Designing a minibinder against diadenosine hexaphosphate hydrolase

The target is diadenosine hexaphosphate hydrolase from Bacillota, possibly a single domain of it. The binder is a helical protein of 69 residues.

Target sequence: MQMPVHIVAAGGFVENTKGEILLVKTRRDGHWVFPGGHVEVGENLIDGVIREVKEESGIDVKVSHLVGISSNTATYEGHSGVKTVPTKVMFDFVCEPVGGKLTISDETSDSRWVSKGEVLDMVSAPALRTRYQAYLAYNGSVHYMDNITKPQFELKLERNI

Starting binder: GLKTKEELDKYYKKEAREEANKEAEEKGDNLEYEDFMDEVYVLAQGFKSYYEEFGSLDFEVFLKYYKKQ

Co-folded model of the target and the binder:
Amino acid sequence: MQMPVHIVAAGGFVENTKGEILLVKTRRDGHWVFPGGHVEVGENLIDGVIREVKEESGIDVKVSHLVGISSNTATYEGHSGVKTVPTKVMFDFVCEPVGGKLTISDETSDSRWVSKGEVLDMVSAPALRTRYQAYLAYNGSVHYMDNITKPQFELKLERNI
Amino acid sequence: GLKTKEELDKYYKKEAREEANKEAEEKGDNLEYEDFMDEVYVLAQGFKSYYEEFGSLDFEVFLKYYKKQ
Repeated sequence: MQMPVHIVAAGGFVENTKGEILLVKTRRDGHWVFPGGHVEVGENLIDGVIREVKEESGIDVKVSHLVGISSNTATYEGHSGVKTVPTKVMFDFVCEPVGGKLTISDETSDSRWVSKGEVLDMVSAPALRTRYQAYLAYNGSVHYMDNITKPQFELKLERNI
Repeated sequence: GLKTKEELDKYYKKEAREEANKEAEEKGDNLEYEDFMDEVYVLAQGFKSYYEEFGSLDFEVFLKYYKKQ
């Protein structure tokens, strides 16, 4: 009997002193996204987002606060040799740069500071756009959403907690 | 030689990514980055669990085992 599994991920809205947001460009599909990725077994959320931001962009960060949680309950048959892709929980943090220099990685072909008003011109995935809008609207409460991303994005519930 | 946790984690992910790319190319799938990385992560965790249980770092042996489950 297999143990139940979830994917846990953490992302960062990395904001510099000019109010710009860090975006990274993925090598696989050339899309601009916020830095982040999977939190490893045995790794806490804070360490996970710091590690992923560094790996993808070269920027050292400290975490300021949690702005959002996304519960993605889609499960589906994998397309790349995986039998089942499980549900996913995503945590979004506001982060502040404290060092490092913009760089590229095995996963990312570009990294860039982008004005807040230009972010939605570059980020297209509905889930990413929803998460960014929640970041912009943050007023001390954490944005919570239930969603699926398969077969297409559907926002099922949204509330502040 | 000896392998650190960091080296092993990179190895699991490297092998998983290569297999996921191979499968996607054979099927003509155009998975977006996040979907692809989720699949790589799942496969890498499976390989890690295989190594922890059976002591083998032979990805092809793991893959044969995995596909029969």

The site on the target includes the strand residues I7, H38 and K88, a loop stretching from Y76 to P86, and charged side chains such as R28, E55 and E107. Nothing here comes from an experiment: all structures and effects on binding are computed. Each mutant is made from the best design so far and compared with it, and all replacements are in the binder.

1. With A to R at position 20 and L to M at position 31, the mutant is expected to be a much weaker binder. Binder A20, in helix 1, only grazes target S80, while the loop residue L31 rests against target H79 and makes a backbone hydrogen bond to target R28. The mutant cannot be placed reliably on the target. A long, charged arginine may fit poorly here, but the methionine could also be responsible.

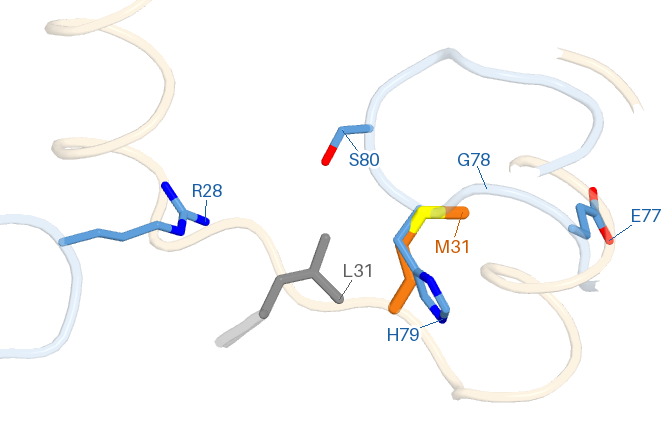
L to M at position 31, overlaid on the earlier pose near target R28, H79 and S80, with the old side chain gray, the new one orange and target residues blue. Only one of the repeated predictions is pictured each time, with dashes for its possible hydrogen bonds; some don't hold up in repeat predictions, and the text doesn't count them.

2. E to L at position 23 and V to Y at position 42 are expected to make a weaker binder. In helix 1, leucine keeps the glutamate's contact with target S80 and adds target H79. In helix 2, tyrosine meets target V82 and P86, as valine does. These contacts do not explain the decline.

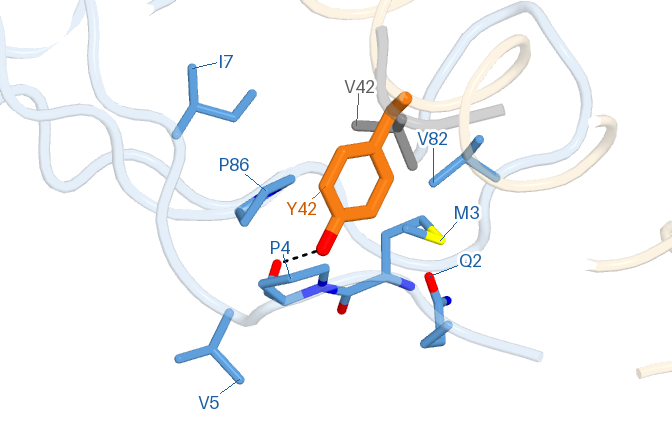
V to Y at position 42, with target I7, V82 and P86.

3. This mutant carries Y to K at position 41 and L to M at position 43, and a much weaker binder is predicted. In helix 2, binder Y41 lies against target I7 and H38, while binder L43 just reaches target V82. No dependable arrangement emerges for the mutant. Trading a broad ring for a flexible, charged chain is a plausible cause, though the replacements are not tested separately.

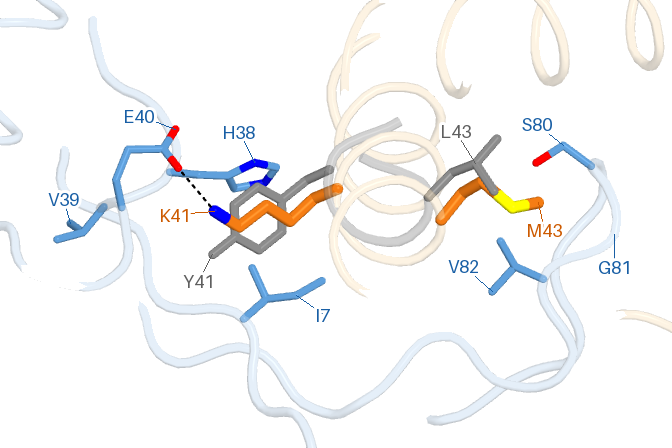
Y to K at position 41 and L to M at position 43, with target I7, H38 and V82.

4. After F to D at position 36 and D to Y at position 38, the design is expected to be a far weaker binder. Both sit in helix 2. Binder F36 leans on target R28, and binder D38 touches target I7, hydrogen-bonds to target H38 and forms a salt bridge with target K88. The mutant's placement is uncertain, but aspartate lacks the ring's packing surface and tyrosine lacks the charge for that bridge.

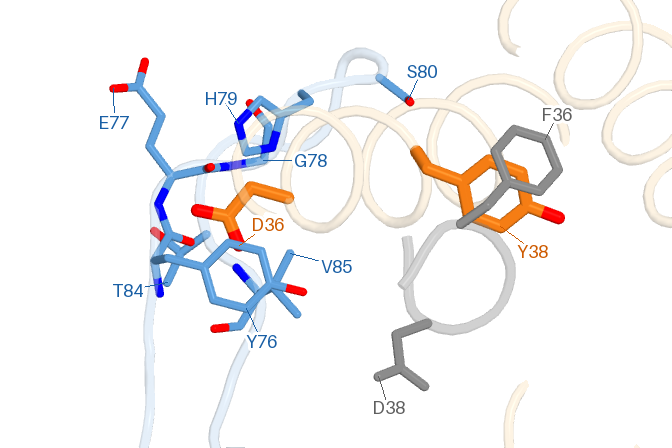
F to D at position 36 and D to Y at position 38, overlaid on the earlier pose, with target Y76, H79 and V85.

5. E to K at position 39 with K to R at position 68 leaves predicted binding about the same. Binder E39, in helix 2, fits against the target loop and hydrogen-bonds to its H79 and S80, whereas lysine makes no lasting contact. Position 68, in helix 3, loses a faint touch on target K83, and other binder contacts with the loop fade. New contacts may compensate: binder Y41 hydrogen-bonds to the backbone of target V39, and binder Y66 meets target M3. The starting design is retained.

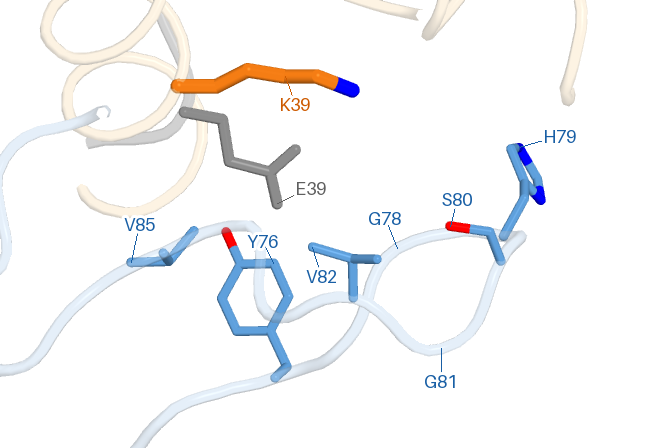
E to K at position 39, with target G78, H79, S80 and V85.

6. Pairing D to N at position 29 with E to V at position 39 is expected to give a much weaker binder. The binder's loop residue D29 and its E39 both contact target H79, and the mutant has no trustworthy modelled position. Since mutant 5 tolerates losing E39, the missing hydrogen bonds seem an incomplete explanation. Valine's poorer fit to a helix, or the lost charge at position 29, may matter.

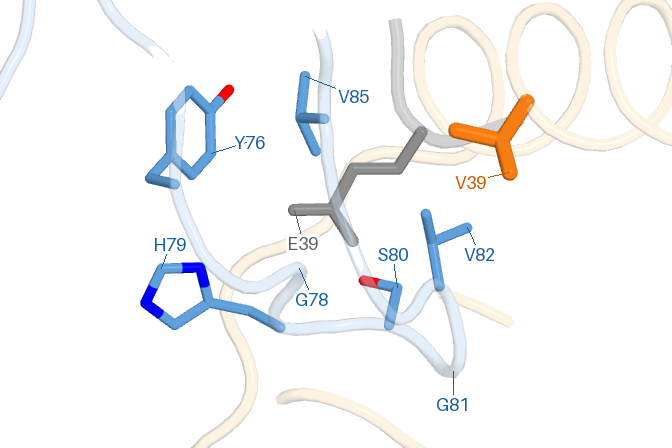
E to V at position 39, overlaid on the earlier pose beside target H79, S80 and V85.

7. With N to Q at position 21 and V to I at position 42, the mutant is expected to be a stronger binder. In helix 1, asparagine hardly reaches target R28, but glutamine, one carbon longer, hydrogen-bonds to it. Isoleucine keeps valine's contacts with target V82 and P86 and adds target I7. Extra reach may help at either position, and both replacements are carried forward.

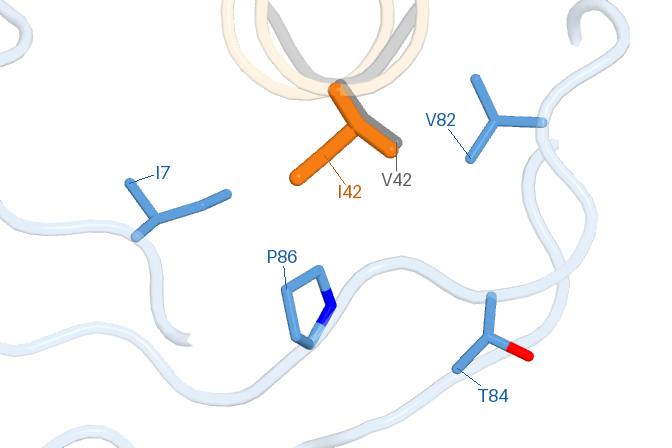
V to I at position 42, with target I7, V82 and P86.

8. D to R at position 9 and A to I at position 20 yield what is predicted to be a much stronger binder. Both lie in helix 1. Aspartate has no stable partner, whereas arginine lies along target E40 and R51 and forms a salt bridge with target E55. The nearby acids plausibly outweigh repulsion from target R51. Isoleucine brings a larger nonpolar surface against target H79. Binder K13 also gains a salt bridge with target E107, though binder E39 loses its hydrogen bonds to target S80. Both replacements are kept.

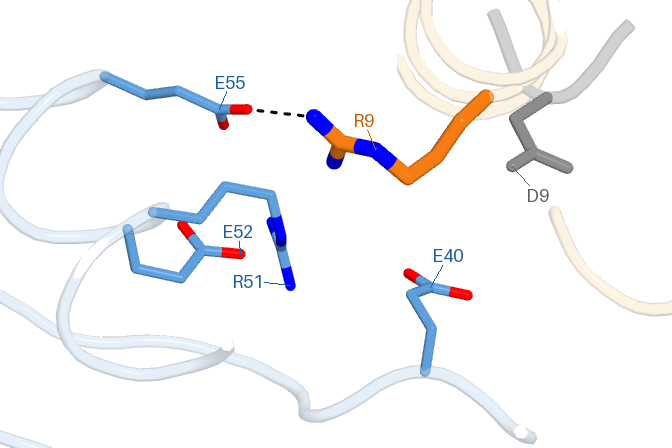
D to R at position 9, with target E40, R51, E52 and E55.

9. The mutant with I to L at position 20 and D to N at position 35 is expected to be about as strong a binder. Leucine meets target H79 just as isoleucine does. In helix 2, asparagine gives up aspartate's salt bridge to target K150 but adds hydrogen bonds to target Y76 and the backbone of target T149. Binder E19 loses a backbone hydrogen bond to target S80. Gains and losses may cancel, and this mutant is set aside.

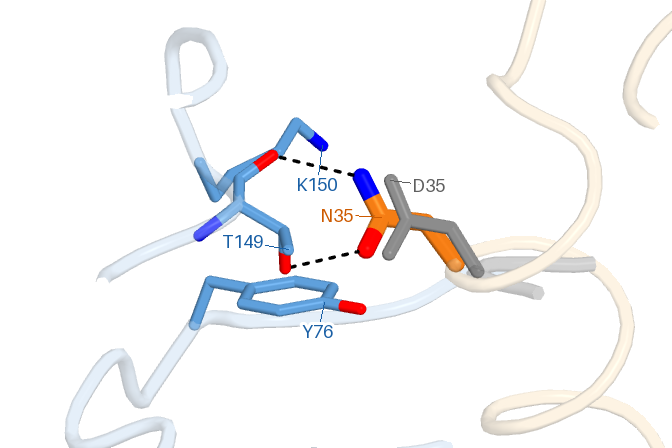
D to N at position 35, with target Y76, T149 and K150.

10. For E to H at position 19 with F to Q at position 36, the prediction is a much weaker binder. In helix 1, histidine retains a hydrogen bond to target S80 but loses the glutamate's packing and backbone bond there. Glutamine only skims target R28, against which phenylalanine packs. An aromatic face suits arginine's flat, charged end, so losing the ring may contribute.

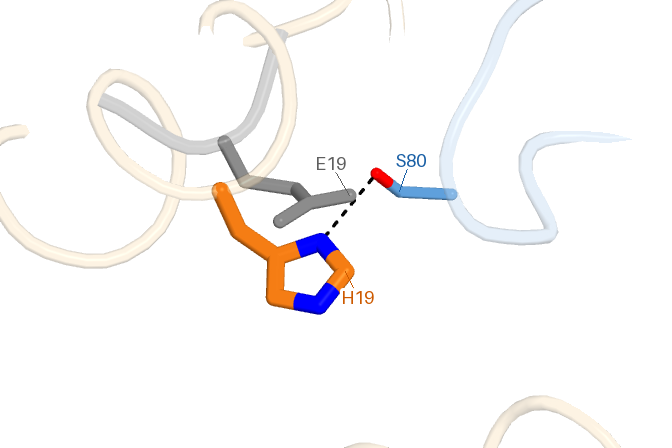
E to H at position 19, with target S80.

11. Combining D to N at position 35 with I to V at position 42 is expected to produce a stronger binder. Asparagine again exchanges the bridge to target K150 for added hydrogen bonds with target Y76 and T149. Valine, the starting residue, touches target V82 but lacks isoleucine's contacts with target I7 and P86. The hydrogen bonds may help, yet the same asparagine comes with no net gain in mutant 9, so neither replacement earns sole credit. This becomes the best design so far.

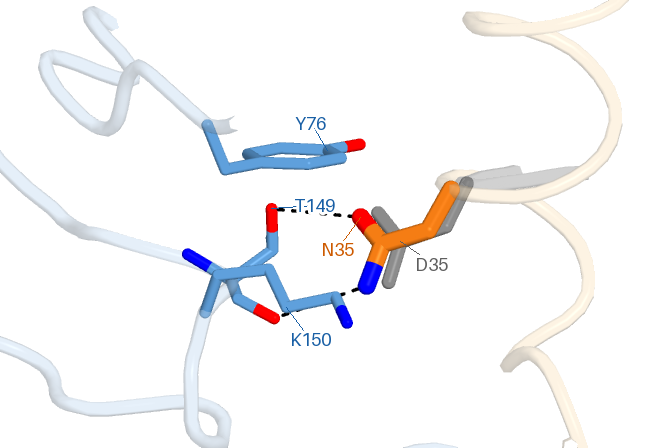
D to N at position 35, beside target Y76, T149 and K150.

12. D to L at position 29 and E to L at position 34 are predicted to make a far weaker binder. Binder D29 hydrogen-bonds to target H79, and binder E34, in helix 2, forms a salt bridge with target R131. Leucine's side chain can do neither, which may be why no convincing complex is found.

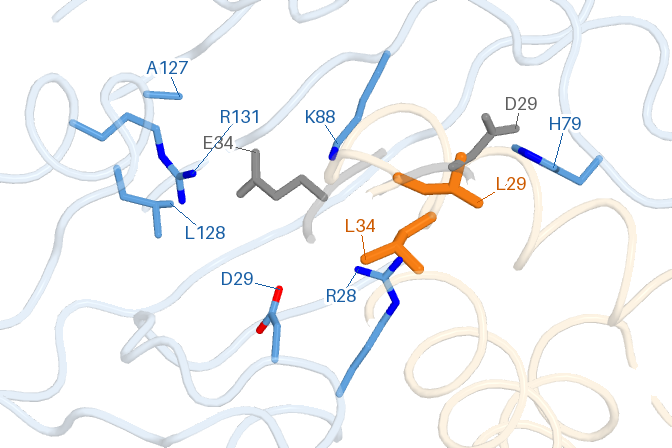
D to L at position 29 and E to L at position 34, overlaid on the earlier pose, with target H79, K88 and R131.

13. With Y to M at position 33 and Y to H at position 41, expected binding is essentially unchanged. In helix 2, methionine keeps the contact with target T26 and swaps target V33 for target R28. Histidine lies against target I7 and H38 as tyrosine does, suggesting that another ring can serve. Binder E34 switches its salt bridge from target R131 to target K88. Neither replacement is kept.

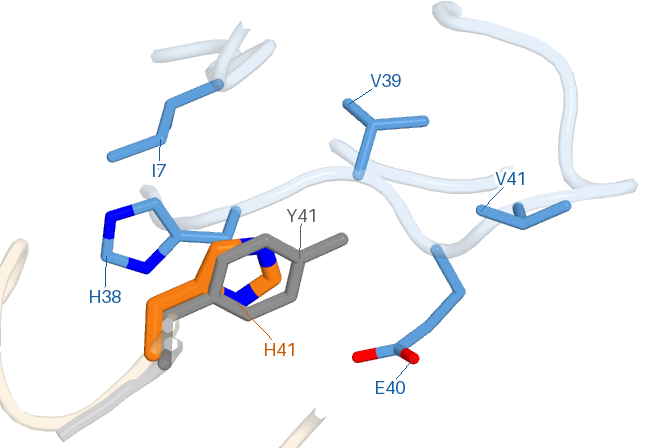
Y to H at position 41, with target I7, H38 and E40.

14. A mutant bearing M to Q at position 37 and E to H at position 39 is expected to be a much weaker binder. Either residue at position 37, in helix 2, only brushes target H38 and E107. Histidine still lies against the target loop but loses glutamate's hydrogen bonds to target H79. Mutant 5 tolerates a similar loss in an earlier design, so the contacts do not fully explain this result.

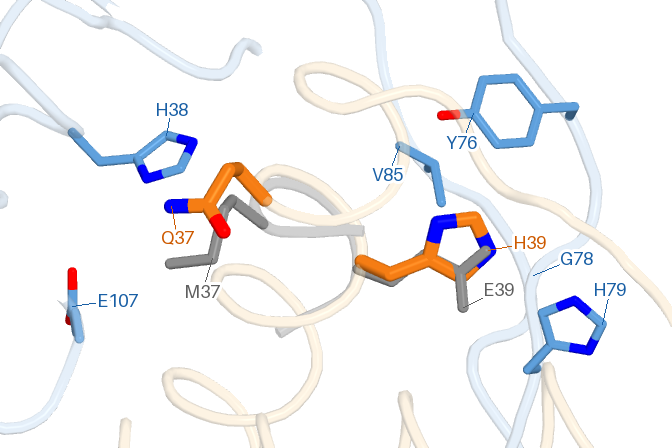
M to Q at position 37 and E to H at position 39, with target H38, Y76, H79 and E107.

15. Following R to D at position 9 and Y to L at position 66, a far weaker binder is expected. Aspartate cannot keep arginine's salt bridge to target E55, and leucine removes the helix 3 ring that covers target G81 and V82. The mutant cannot be positioned with confidence. The starting design forms a modelled complex despite its D9, so position 66 may well contribute.

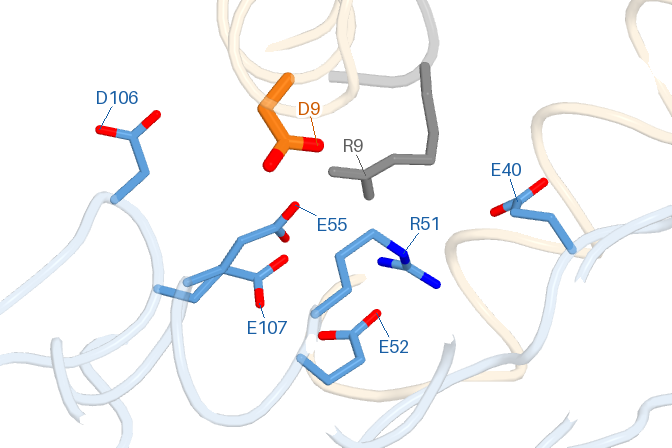
R to D at position 9, overlaid on the earlier pose near target E40, R51 and E55.

16. E to D at position 23 together with Y to F at position 66 is expected to give a much weaker binder. Glutamate touches target H79 and hydrogen-bonds to target S80, while tyrosine sits on target G81 and V82. Neither new residue holds a contact. The binder shifts, and its E34 loses the bridge to target R131. Glutamate's length, tyrosine's hydroxyl or both may help seat it against the loop.

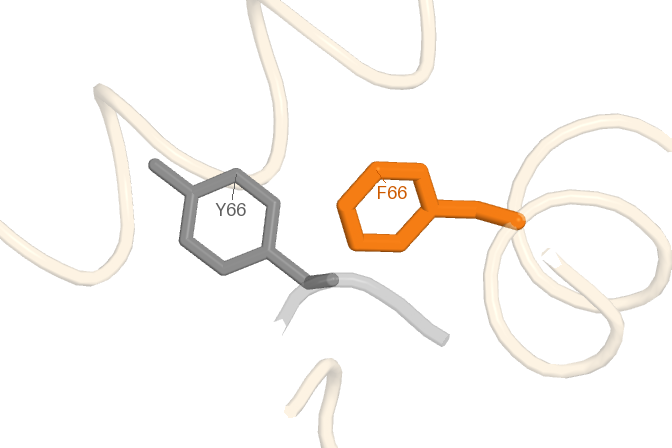
Y to F at position 66, with the old binder overlaid on the new pose and no target residue near enough to draw.

17. With F to I at position 36 and D to K at position 38, the mutant is expected to be a weaker binder. Isoleucine loses the ring's contact with target R28 and only grazes the target's D29. Lysine finds backbone hydrogen bonds to target A74 and P86, but forfeits aspartate's hydrogen bond to target H38 and salt bridge to target K88. Like charges now sit together, which may add to the cost. Neither replacement is kept.

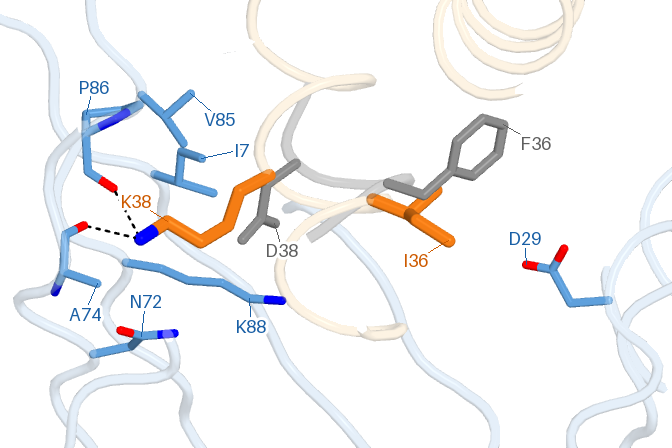
F to I at position 36 and D to K at position 38, with target D29, A74, P86 and K88.

The best design overall is mutant 11, which is expected to be a much stronger binder than the start. It carries D to R at position 9, A to I at position 20, N to Q at position 21 and D to N at position 35, with position 42 back at valine.

Final binder: GLKTKEELRKYYKKEAREEIQKEAEEKGDNLEYENFMDEVYVLAQGFKSYYEEFGSLDFEVFLKYYKKQ

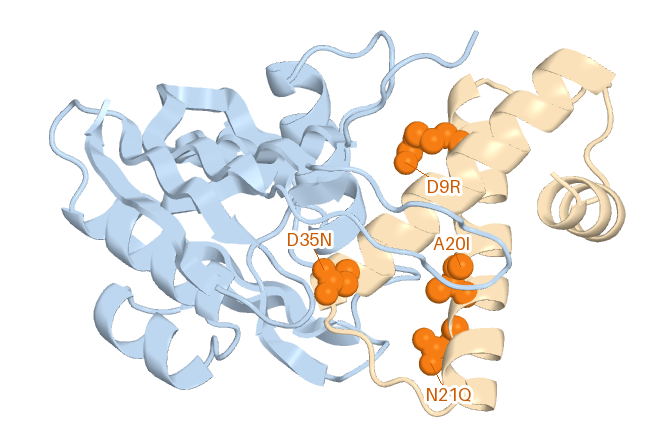
The whole final complex, with the target pale blue, the binder pale orange and side chains that differ from the start as orange spheres.

What does this target want from a binder? Because the replacements come in pairs, each preference is an inference. In helix 1, the predictions favor positive side chains facing the target's acids: arginine at position 9 for target E55, and binder K13 and R17 for target E107. They also favor isoleucine or leucine at position 20 against target H79, and polar side chains with enough reach, namely glutamine at 21 for target R28 and glutamates at 19 and 23 for target S80.

In helix 2, they favor an aromatic residue at position 36 against target R28, aspartate at 38 for target H38 and K88, and a ring at 41 against target I7 and H38. Asparagine at 35 suits target Y76 and T149, and a compact nonpolar residue at 42 suits target V82. Position 39 is less clear: glutamate hydrogen-bonds to the target loop, yet lysine is tolerated in one pairing. In helix 3, tyrosine at 66 is worth keeping against that loop.

The predictions argue against leucine in place of the acids at binder positions 29 and 34, losing the ring at 36 or 41, and removing the negative charge at 38. Even conservative replacements beside the target loop deserve caution, since they can shift the whole modelled binder.